# Designing a minibinder against CheW

The target is the chemotaxis protein CheW from Oceanospirillaceae.

Target sequence: MKWITFCVEDEDYCHQVSSVKEVLRYEEPVPVPGAPDFVAGIINVRGEVMVVLDTRIIMGLPPFQMTDASRIICLELPEGNFGLLVDSVSEMIDFEDSQLDQGAQPTITGSSMMIKGTYKDEKGLKIAIDVDTFVANYIEERQAALA

Starting binder sequence: NSNMEKFTKEQREGFEKFVEKLEAAKKFFEENRGKLSYDEIIEIIREEFRKAGFSEKVVKILITLLKLILAQ

Predicted structure:
Amino acid sequence: MKWITFCVEDEDYCHQVSSVKEVLRYEEPVPVPGAPDFVAGIINVRGEVMVVLDTRIIMGLPPFQMTDASRIICLELPEGNFGLLVDSVSEMIDFEDSQLDQGAQPTITGSSMMIKGTYKDEKGLKIAIDVDTFVANYIEERQAALA
Amino acid sequence: NSNMEKFTKEQREGFEKFVEKLEAAKKFFEENRGKLSYDEIIEIIREEFRKAGFSEKVVKILITLLKLILAQ
């Protein structure tokens, strides 16, 4: 299966390409009052509204700083279209889920709910993430507490 | 006098409508919690978003974003 690789705070990440719609240059999201801090805001892409998620906040990393390399990875998920705010996007790679190491967790404050595992190749270690599982689990865990 | 502003004004109005409907949905949820189930309230709100003229893709985003707001 194919994975898009990207960088956040000097760490390499990857996400399955199957849900990736496109990659956009950064544009400043419009804030949504009352949303969790990891929701950077909303943007309009060719008439469609998309929620932009701040990957740094989700992972407990230092605040995001915009550069010319900054990108928004657009995902088409069951809960709607989401954008991942990332520091840069690099190549696509091929590997199978069975090649993920789920026992070696990097020390990341924030949300282990998004991490599927790690993959290491000749270029280094990549943290595989699953955004649709993160969004669904965040809602479900809090919805159960409100019941 | 709004011809040049129509492109940006329409975008601003679209975002403002989105945020206004989301805030109204949050208020409706708070007014009806304990009277209706979570799922019943969400379904009423979903229909209200549809009646407001949002596309199904935007309705999904509004509902998910509402759930994220409520989940805090």
């Amino acid at each position: 299966m194919k994975w898009i690789t990207f960088c956040v705070e000097d760490e390499d990440y990857c996400h399955q390409v199957s849900s990736v719609k496109e990659v956009l240059r950064y544009e400043e999201p419009v804030p949504v009052p009352g949303a969790p801090d990891f929701v950077a805001g909303i943007i309009n892409v060719r008439g469609e509204v998309m929620v932009v998620l701040d990957t740094r906040i989700i992972m407990g990393l230092p605040p995001f700083q915009m550069t010319d390399a900054s990108r928004i990875i657009c995902l088409e998920l069951p809960e709607g279209n989401f954008g991942l705010l990332v520091d840069s996007v690099s190549e696509m790679i091929d590997f199978e889920d069975s090649q993920l190491d789920q026992g070696a967790q990097p020390t990341i404050t924030g949300s282990s709910m998004m991490i599927k595992g790690t993959y290491k190749d000749e270029k280094g270690l990549k943290i595989a993430i699953d955004v649709d599982t993160f969004v669904a689990n965040y809602i479900e865990e809090r919805q159960a507490a409100l019941a | 006098n709004s011809n040049m502003e129509k492109f940006t004004k329409e975008q601003r109005e679209g975002f403002e409508k989105f945020v206004e409907k989301l805030e109204a949905a949050k208020k409706f949820f708070e007014e009806n919690r304990g009277k209706l189930s979570y799922d019943e309230i969400i379904e009423i709100i979903r229909e209200e978003f549809r009646k407001a003229g949002f596309s199904e893709k935007v309705v999904k985003i509004l509902i998910t974003l509402l759930k994220l707001i409520l989940a805090q």

Every structure and binding outcome here is computed rather than measured.

## Variant 1: L68→F

In the starting design, our first reference, L68 on binder helix 3 rests against target P36, F38, Y138 and I139. Should L68→F be considered a predicted downgrade?

Result: No, essentially a lateral move, and the reference stays. The ring also reaches target V39, F82 and V135, but leucine may already cover this hydrophobic patch adequately.

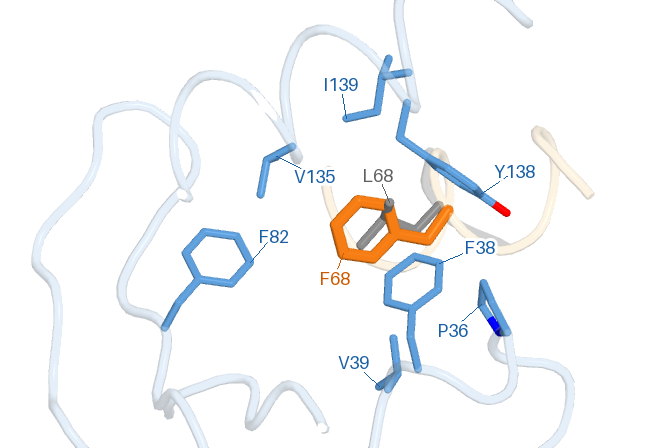
L68→F, with the old side chain gray, the new one orange and target residues, including F38, F82 and Y138, blue. In every panel, a dashed line is a polar contact in that particular model; the text goes by what most predictions agree on, which may be fewer bonds.

## Variant 2: F7→Y

F7, in the binder's opening loop, has no lasting contact with the target. Would F7→Y likely compromise the binder's hold?

Result: Unlikely; the hold is predicted to tighten, and this becomes the reference. Y7 hydrogen-bonds to target E27 and leans on V30. In this setting, the added hydroxyl may help tether the loop.

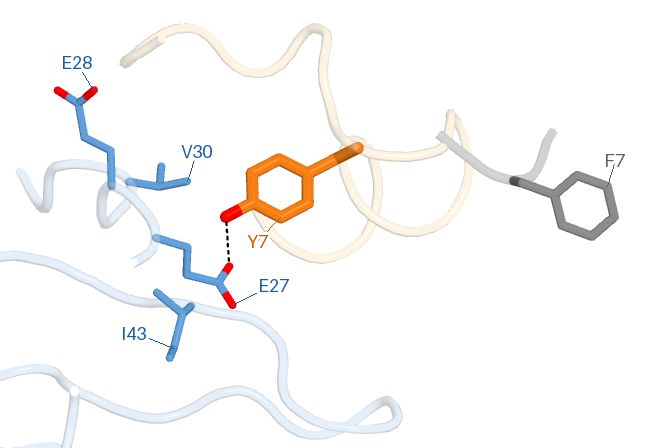
F7→Y near target E27, E28, V30 and I43, with the old binder laid onto the new pose.

## Variant 3: Q11→E and I61→T

Q11 on binder helix 1 grazes target N44, while I61 on helix 3 meets target V51, G80 and F82. In which direction do these mutations push predicted binding?

Result: Upward, and both are carried forward. E11 settles against target N44, while T61 keeps V51 and hydrogen-bonds to the N81 backbone. Binder K57 gains a salt bridge to target E76, though binder V19 and K60 lose contacts. A small polar residue may suit the exposed backbone, but neither mutation is tested alone.

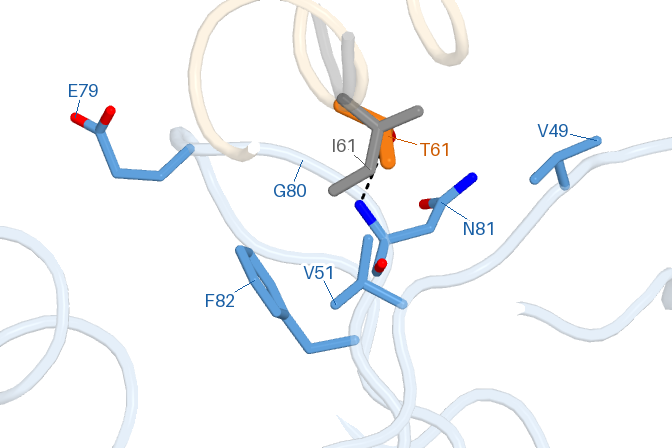
I61→T beside target V51, G80, N81 and F82.

## Variant 4: Y7→F and L68→D

Binder Y7 hydrogen-bonds to target E27 and touches N44; binder L68 lies among target P36, F38, Y138 and I139. Is replacing both a predicted step down?

Result: Yes, a large one, so the reference stands. No reliable bound arrangement emerges to show new contacts. Burying a charged aspartate among hydrophobic residues is the likelier cause, since the starting design docks with F7, but the effects are not separated.

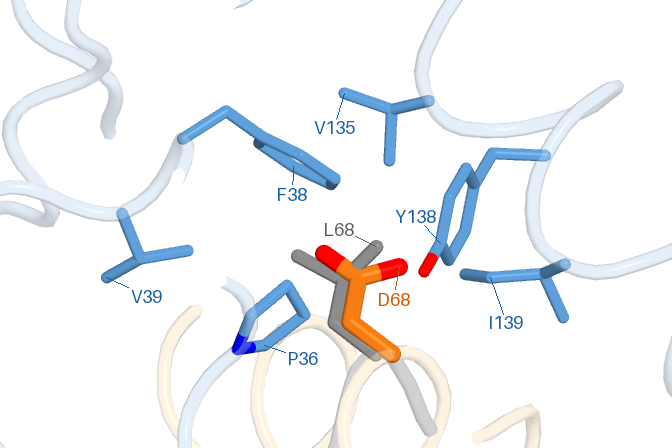
L68→D near target P36, F38, Y138 and I139, with the variant laid onto the earlier design's pose.

## Variant 5: N1→M, T61→L and I69→Y

The binder's terminal N1 brushes target P31. On helix 3, T61 contacts target V51 and the N81 backbone, and I69 covers target G34 and A35. Would these mutations likely loosen the hold?

Result: Yes, the predicted hold weakens, and none is kept. L61 meets target V49, M50, V51 and F82 but gives up the backbone hydrogen bond. Y69 retains only target G34, and M1 finds no steady partner. Binder T64 and L65 also lose packing, so these losses may outweigh new contacts at target P33.

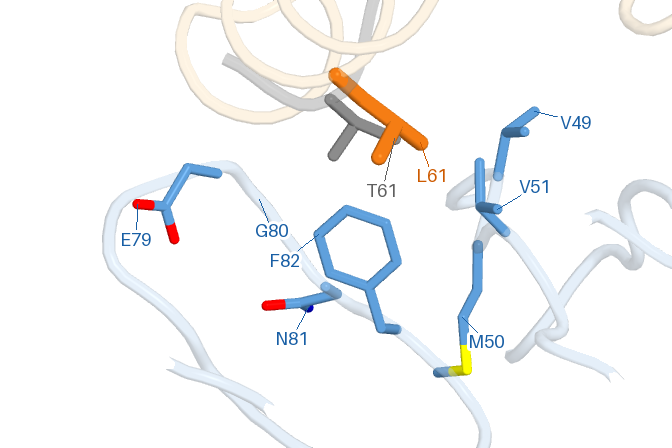
T61→L among target V49, M50, V51, N81 and F82.

## Variant 6: T61→Y and Q72→F

Binder T61 hydrogen-bonds to the target backbone at N81. The terminal Q72 does so at target G34 and also touches P36. Which way do two aromatic replacements move predicted binding?

Result: Sharply downward, leaving the reference unchanged. Y61 lies against target V49, G80 and N81, and F72 against target A35 and P36. Both backbone bonds disappear, as does one from binder S55 to target E48. Trading polar anchors for bulky rings probably hurts, though each mutation's share is unknown.

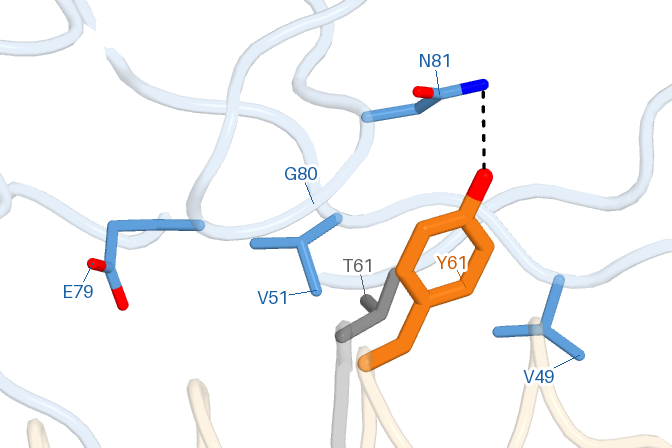
T61→Y beside target V49, V51, G80 and N81.

## Variant 7: K60→R and L65→W

On binder helix 3, K60 skims target P78, E79 and G80, while L65 nestles against target V32, V39 and V51. Should this variant count as a predicted downgrade?

Result: Yes, a severe one, and it is dropped. R60 remains peripheral. W65 keeps the valines and adds target A35, G41 and I42, while binder I69 loses target A35. Tryptophan may be too large to let the helix seat well, despite touching more residues.

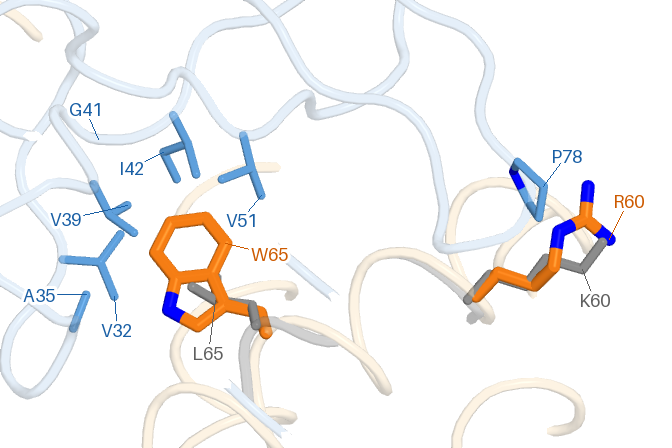
L65→W and K60→R with target V32, A35, V39, I42, V51 and P78.

## Variant 8: V58→E

V58 on binder helix 3 makes only glancing contact with target E48 and V49. Is V58→E likely to compromise the hold?

Result: Unlikely; the predicted hold stays about the same, as does the choice of reference. E58 hydrogen-bonds to the target V49 backbone. The cost of drawing a carboxylate out of water near acidic target E48 may cancel that gain.

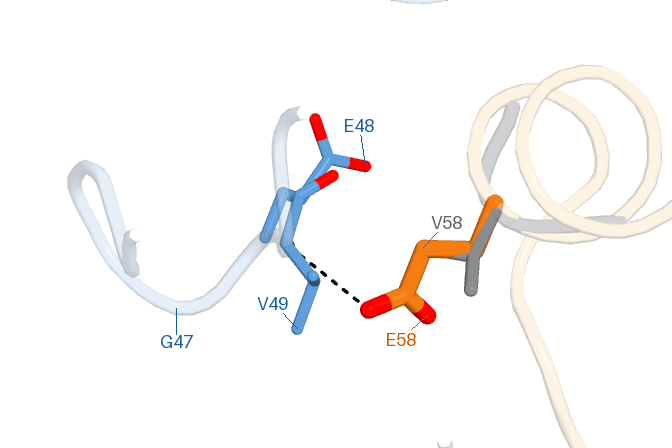
V58→E next to target G47, E48 and V49.

## Variant 9: E23→K, T64→I and K67→R

E23 on binder helix 1 grazes target P33. On helix 3, T64 touches target E79 and F82 and bonds to the E79 backbone, while K67 leans on target I139. Where do these mutations push predicted binding?

Result: Nowhere much, and none is retained. K23 rests on target P33, R67 adds a hydrogen bond to target Q143, and I64 meets target F82, V135 and I139. Binder positions 61 and 64 lose their bonds to the target backbone, possibly offsetting the gains.

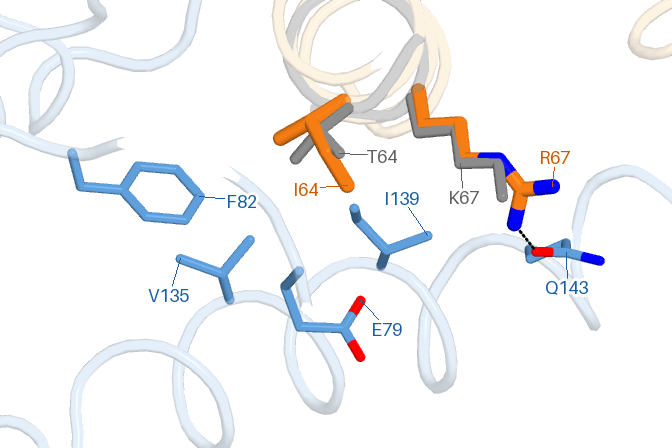
T64→I and K67→R with target E79, F82, V135, I139 and Q143.

## Variant 10: L62→G

L62 on binder helix 3 has no persistent target contact. Is removing its side chain a predicted downgrade?

Result: No, an upgrade, and it becomes the reference. G62 has no steady target partner either, so local contacts do not explain the gain. Elsewhere, binder Y7 and E11 gain hydrogen bonds with target N44, and binder F15 reaches target V49, while binder L65 and Q72 give up contacts. The helices may settle differently.

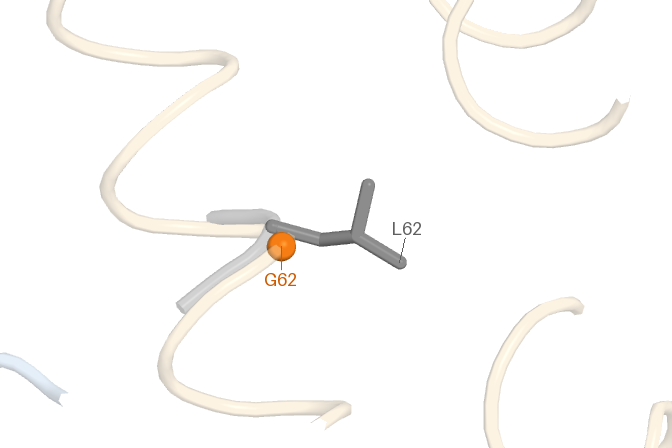
L62→G, with no target residue close enough to be drawn.

## Variant 11: K60→R

Binder K60 on helix 3 now lies against target E79 and forms a salt bridge with it. Would K60→R alone likely weaken the hold?

Result: Unlikely; the modelled hold is about the same, and the reference keeps lysine. R60 only brushes target P78 and E79, suggesting the salt bridge contributes little. This points to L65→W as the problem in variant 7, although the reference has since changed.

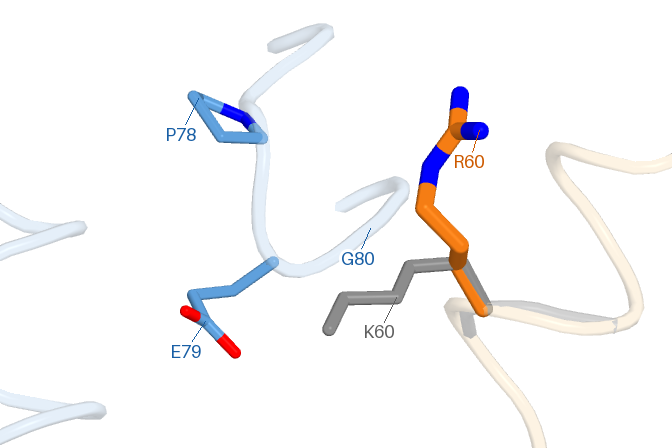
K60→R near target P78, E79 and G80.

## Variant 12: E5→D

E5, in the binder's opening loop, has no regular target partner. In which direction does E5→D push predicted binding?

Result: Nowhere; it stays put, and E5 remains. D5 also makes no lasting contact, as might be expected when an acidic side chain away from the interface is shortened.

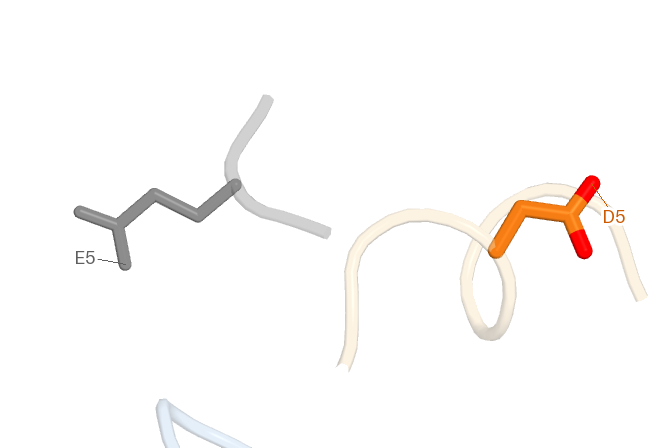
E5→D, with the old binder laid onto the new pose and no target residue near enough to draw.

## Variant 13: F15→L, V19→L and L68→M

On binder helix 1, F15 contacts target V30, I42, I43, N44 and V49, while V19 grazes target I42. On helix 3, L68 meets target P36, F38, V135, Y138 and I139. Should we expect a downgrade?

Result: No, a predicted upgrade, and all three enter the reference. L15 lets go of target V30, L19 engages target V32 and I42, and M68 adds target F82. Binder K6 also gains a salt bridge to target E27. Redistributing hydrophobic bulk may improve the fit, but no single mutation can take the credit.

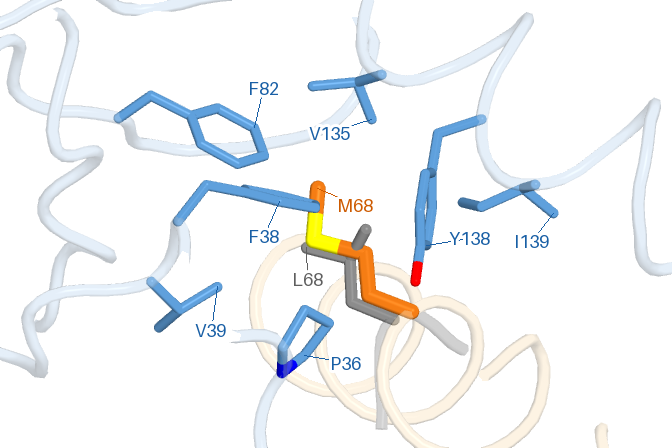
L68→M among target P36, F38, F82, V135, Y138 and I139.

## Variant 14: N3→W, L15→Y and K67→Y

Binder loop residue N3 touches target E28. L15 on helix 1 covers target I42, I43, N44 and V49, and K67 on helix 3 meets target I139. Would these aromatic replacements likely compromise the hold?

Result: Yes, a weaker hold is predicted, and the reference stands. W3 moves to target V30, Y15 trades target V49 for V30 and bonds to the N44 backbone, and Y67 bonds to target Q143. The added bulk may displace neighbors: binder K6 loses its salt bridge, and binder E11 its packing against target N44.

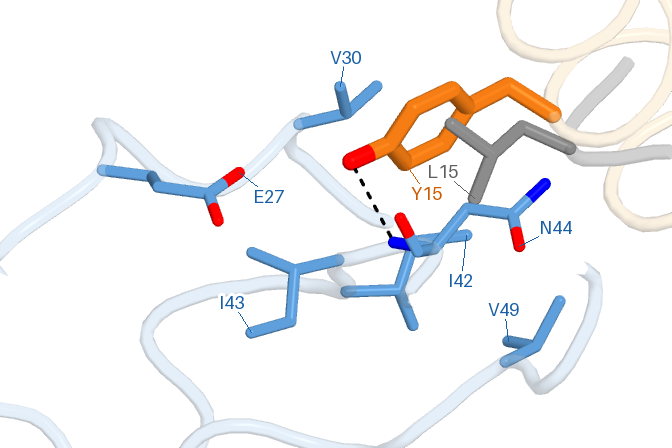
L15→Y beside target V30, I42, I43, N44 and V49.

## Variant 15: Q72→N

The binder's terminal Q72 hydrogen-bonds to the target G34 backbone and touches P36. Which way does shortening it move predicted binding?

Result: Neither way, so Q72 stays. N72 keeps those contacts and adds hydrogen bonds to target Y138 and the A35 backbone. At a chain end, such bonds may do little more than replace bonds to water.

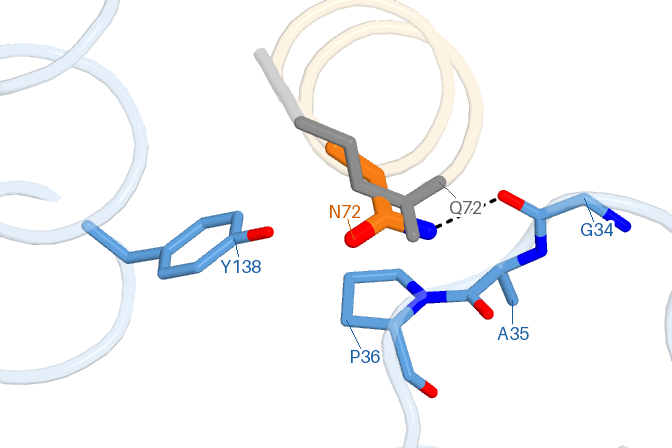
Q72→N with target G34, A35, P36 and Y138.

## Variant 16: Y7→F and Y38→N

Binder loop residue Y7 hydrogen-bonds to target E27 and the N44 backbone. Y38 on binder helix 2 skims target Q143. Is losing both tyrosines a predicted downgrade?

Result: No, essentially a lateral move, and neither mutation is kept. F7 rests on target I43 without those bonds, binder K6 loses its salt bridge, and N38 bonds to the target L146 backbone. Either that new bond compensates, or the hydroxyl matters less here than in variant 2.

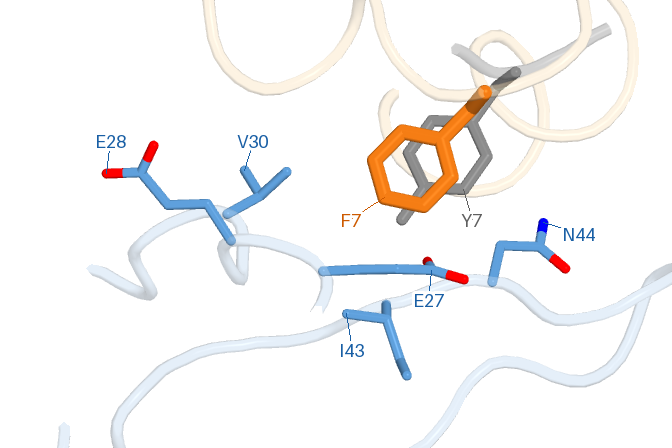
Y7→F near target E27, V30, I43 and N44.

## The best design

Variant 13 is the best overall, predicted to be far better than the start. It carries F7→Y, Q11→E, F15→L, V19→L, I61→T, L62→G and L68→M.

Final sequence: NSNMEKYTKEEREGLEKFLEKLEAAKKFFEENRGKLSYDEIIEIIREEFRKAGFSEKVVKTGITLLKMILAQ

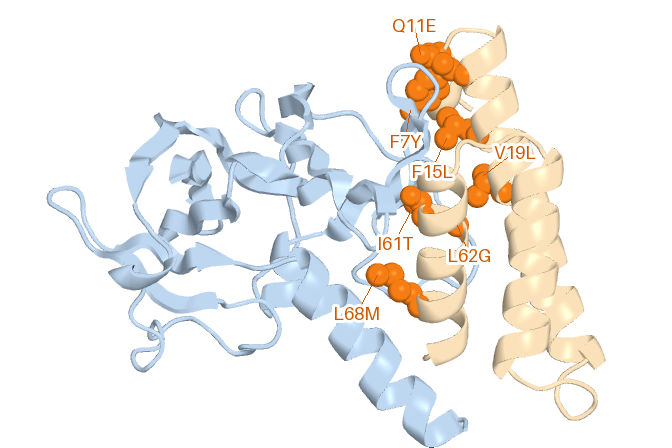
The whole final complex, with the target pale blue, the binder pale orange and side chains that differ from the start as orange spheres.

## What this target wants from a binder

The predictions favor a hydrophobic center of moderately sized side chains. Binder L15, F18 and L19 cover the region around target I42, and binder L65 meets target V32, V39 and V51. Binder position 68 faces target P36, F38, Y138 and I139, where leucine, phenylalanine and methionine all appear acceptable.

Around that center, the favored designs hydrogen-bond to the target backbone: binder T61 to N81, T64 to E79, and an amide side chain at 72 to G34. Binder Y7 and E11 engage target N44, with Y7 also reaching target E27. Tyrosine at 7 and glycine at 62 each improve predicted binding as single mutations, the glycine apparently indirectly.

The predictions argue against aspartate at binder position 68, tryptophan at 65, larger residues at 61 and added aromatic bulk at several edge positions together, although all this evidence comes from combined mutations. Extra contacts alone often leave predicted binding unchanged, so the better prospect is a closer fit that preserves the existing polar anchors.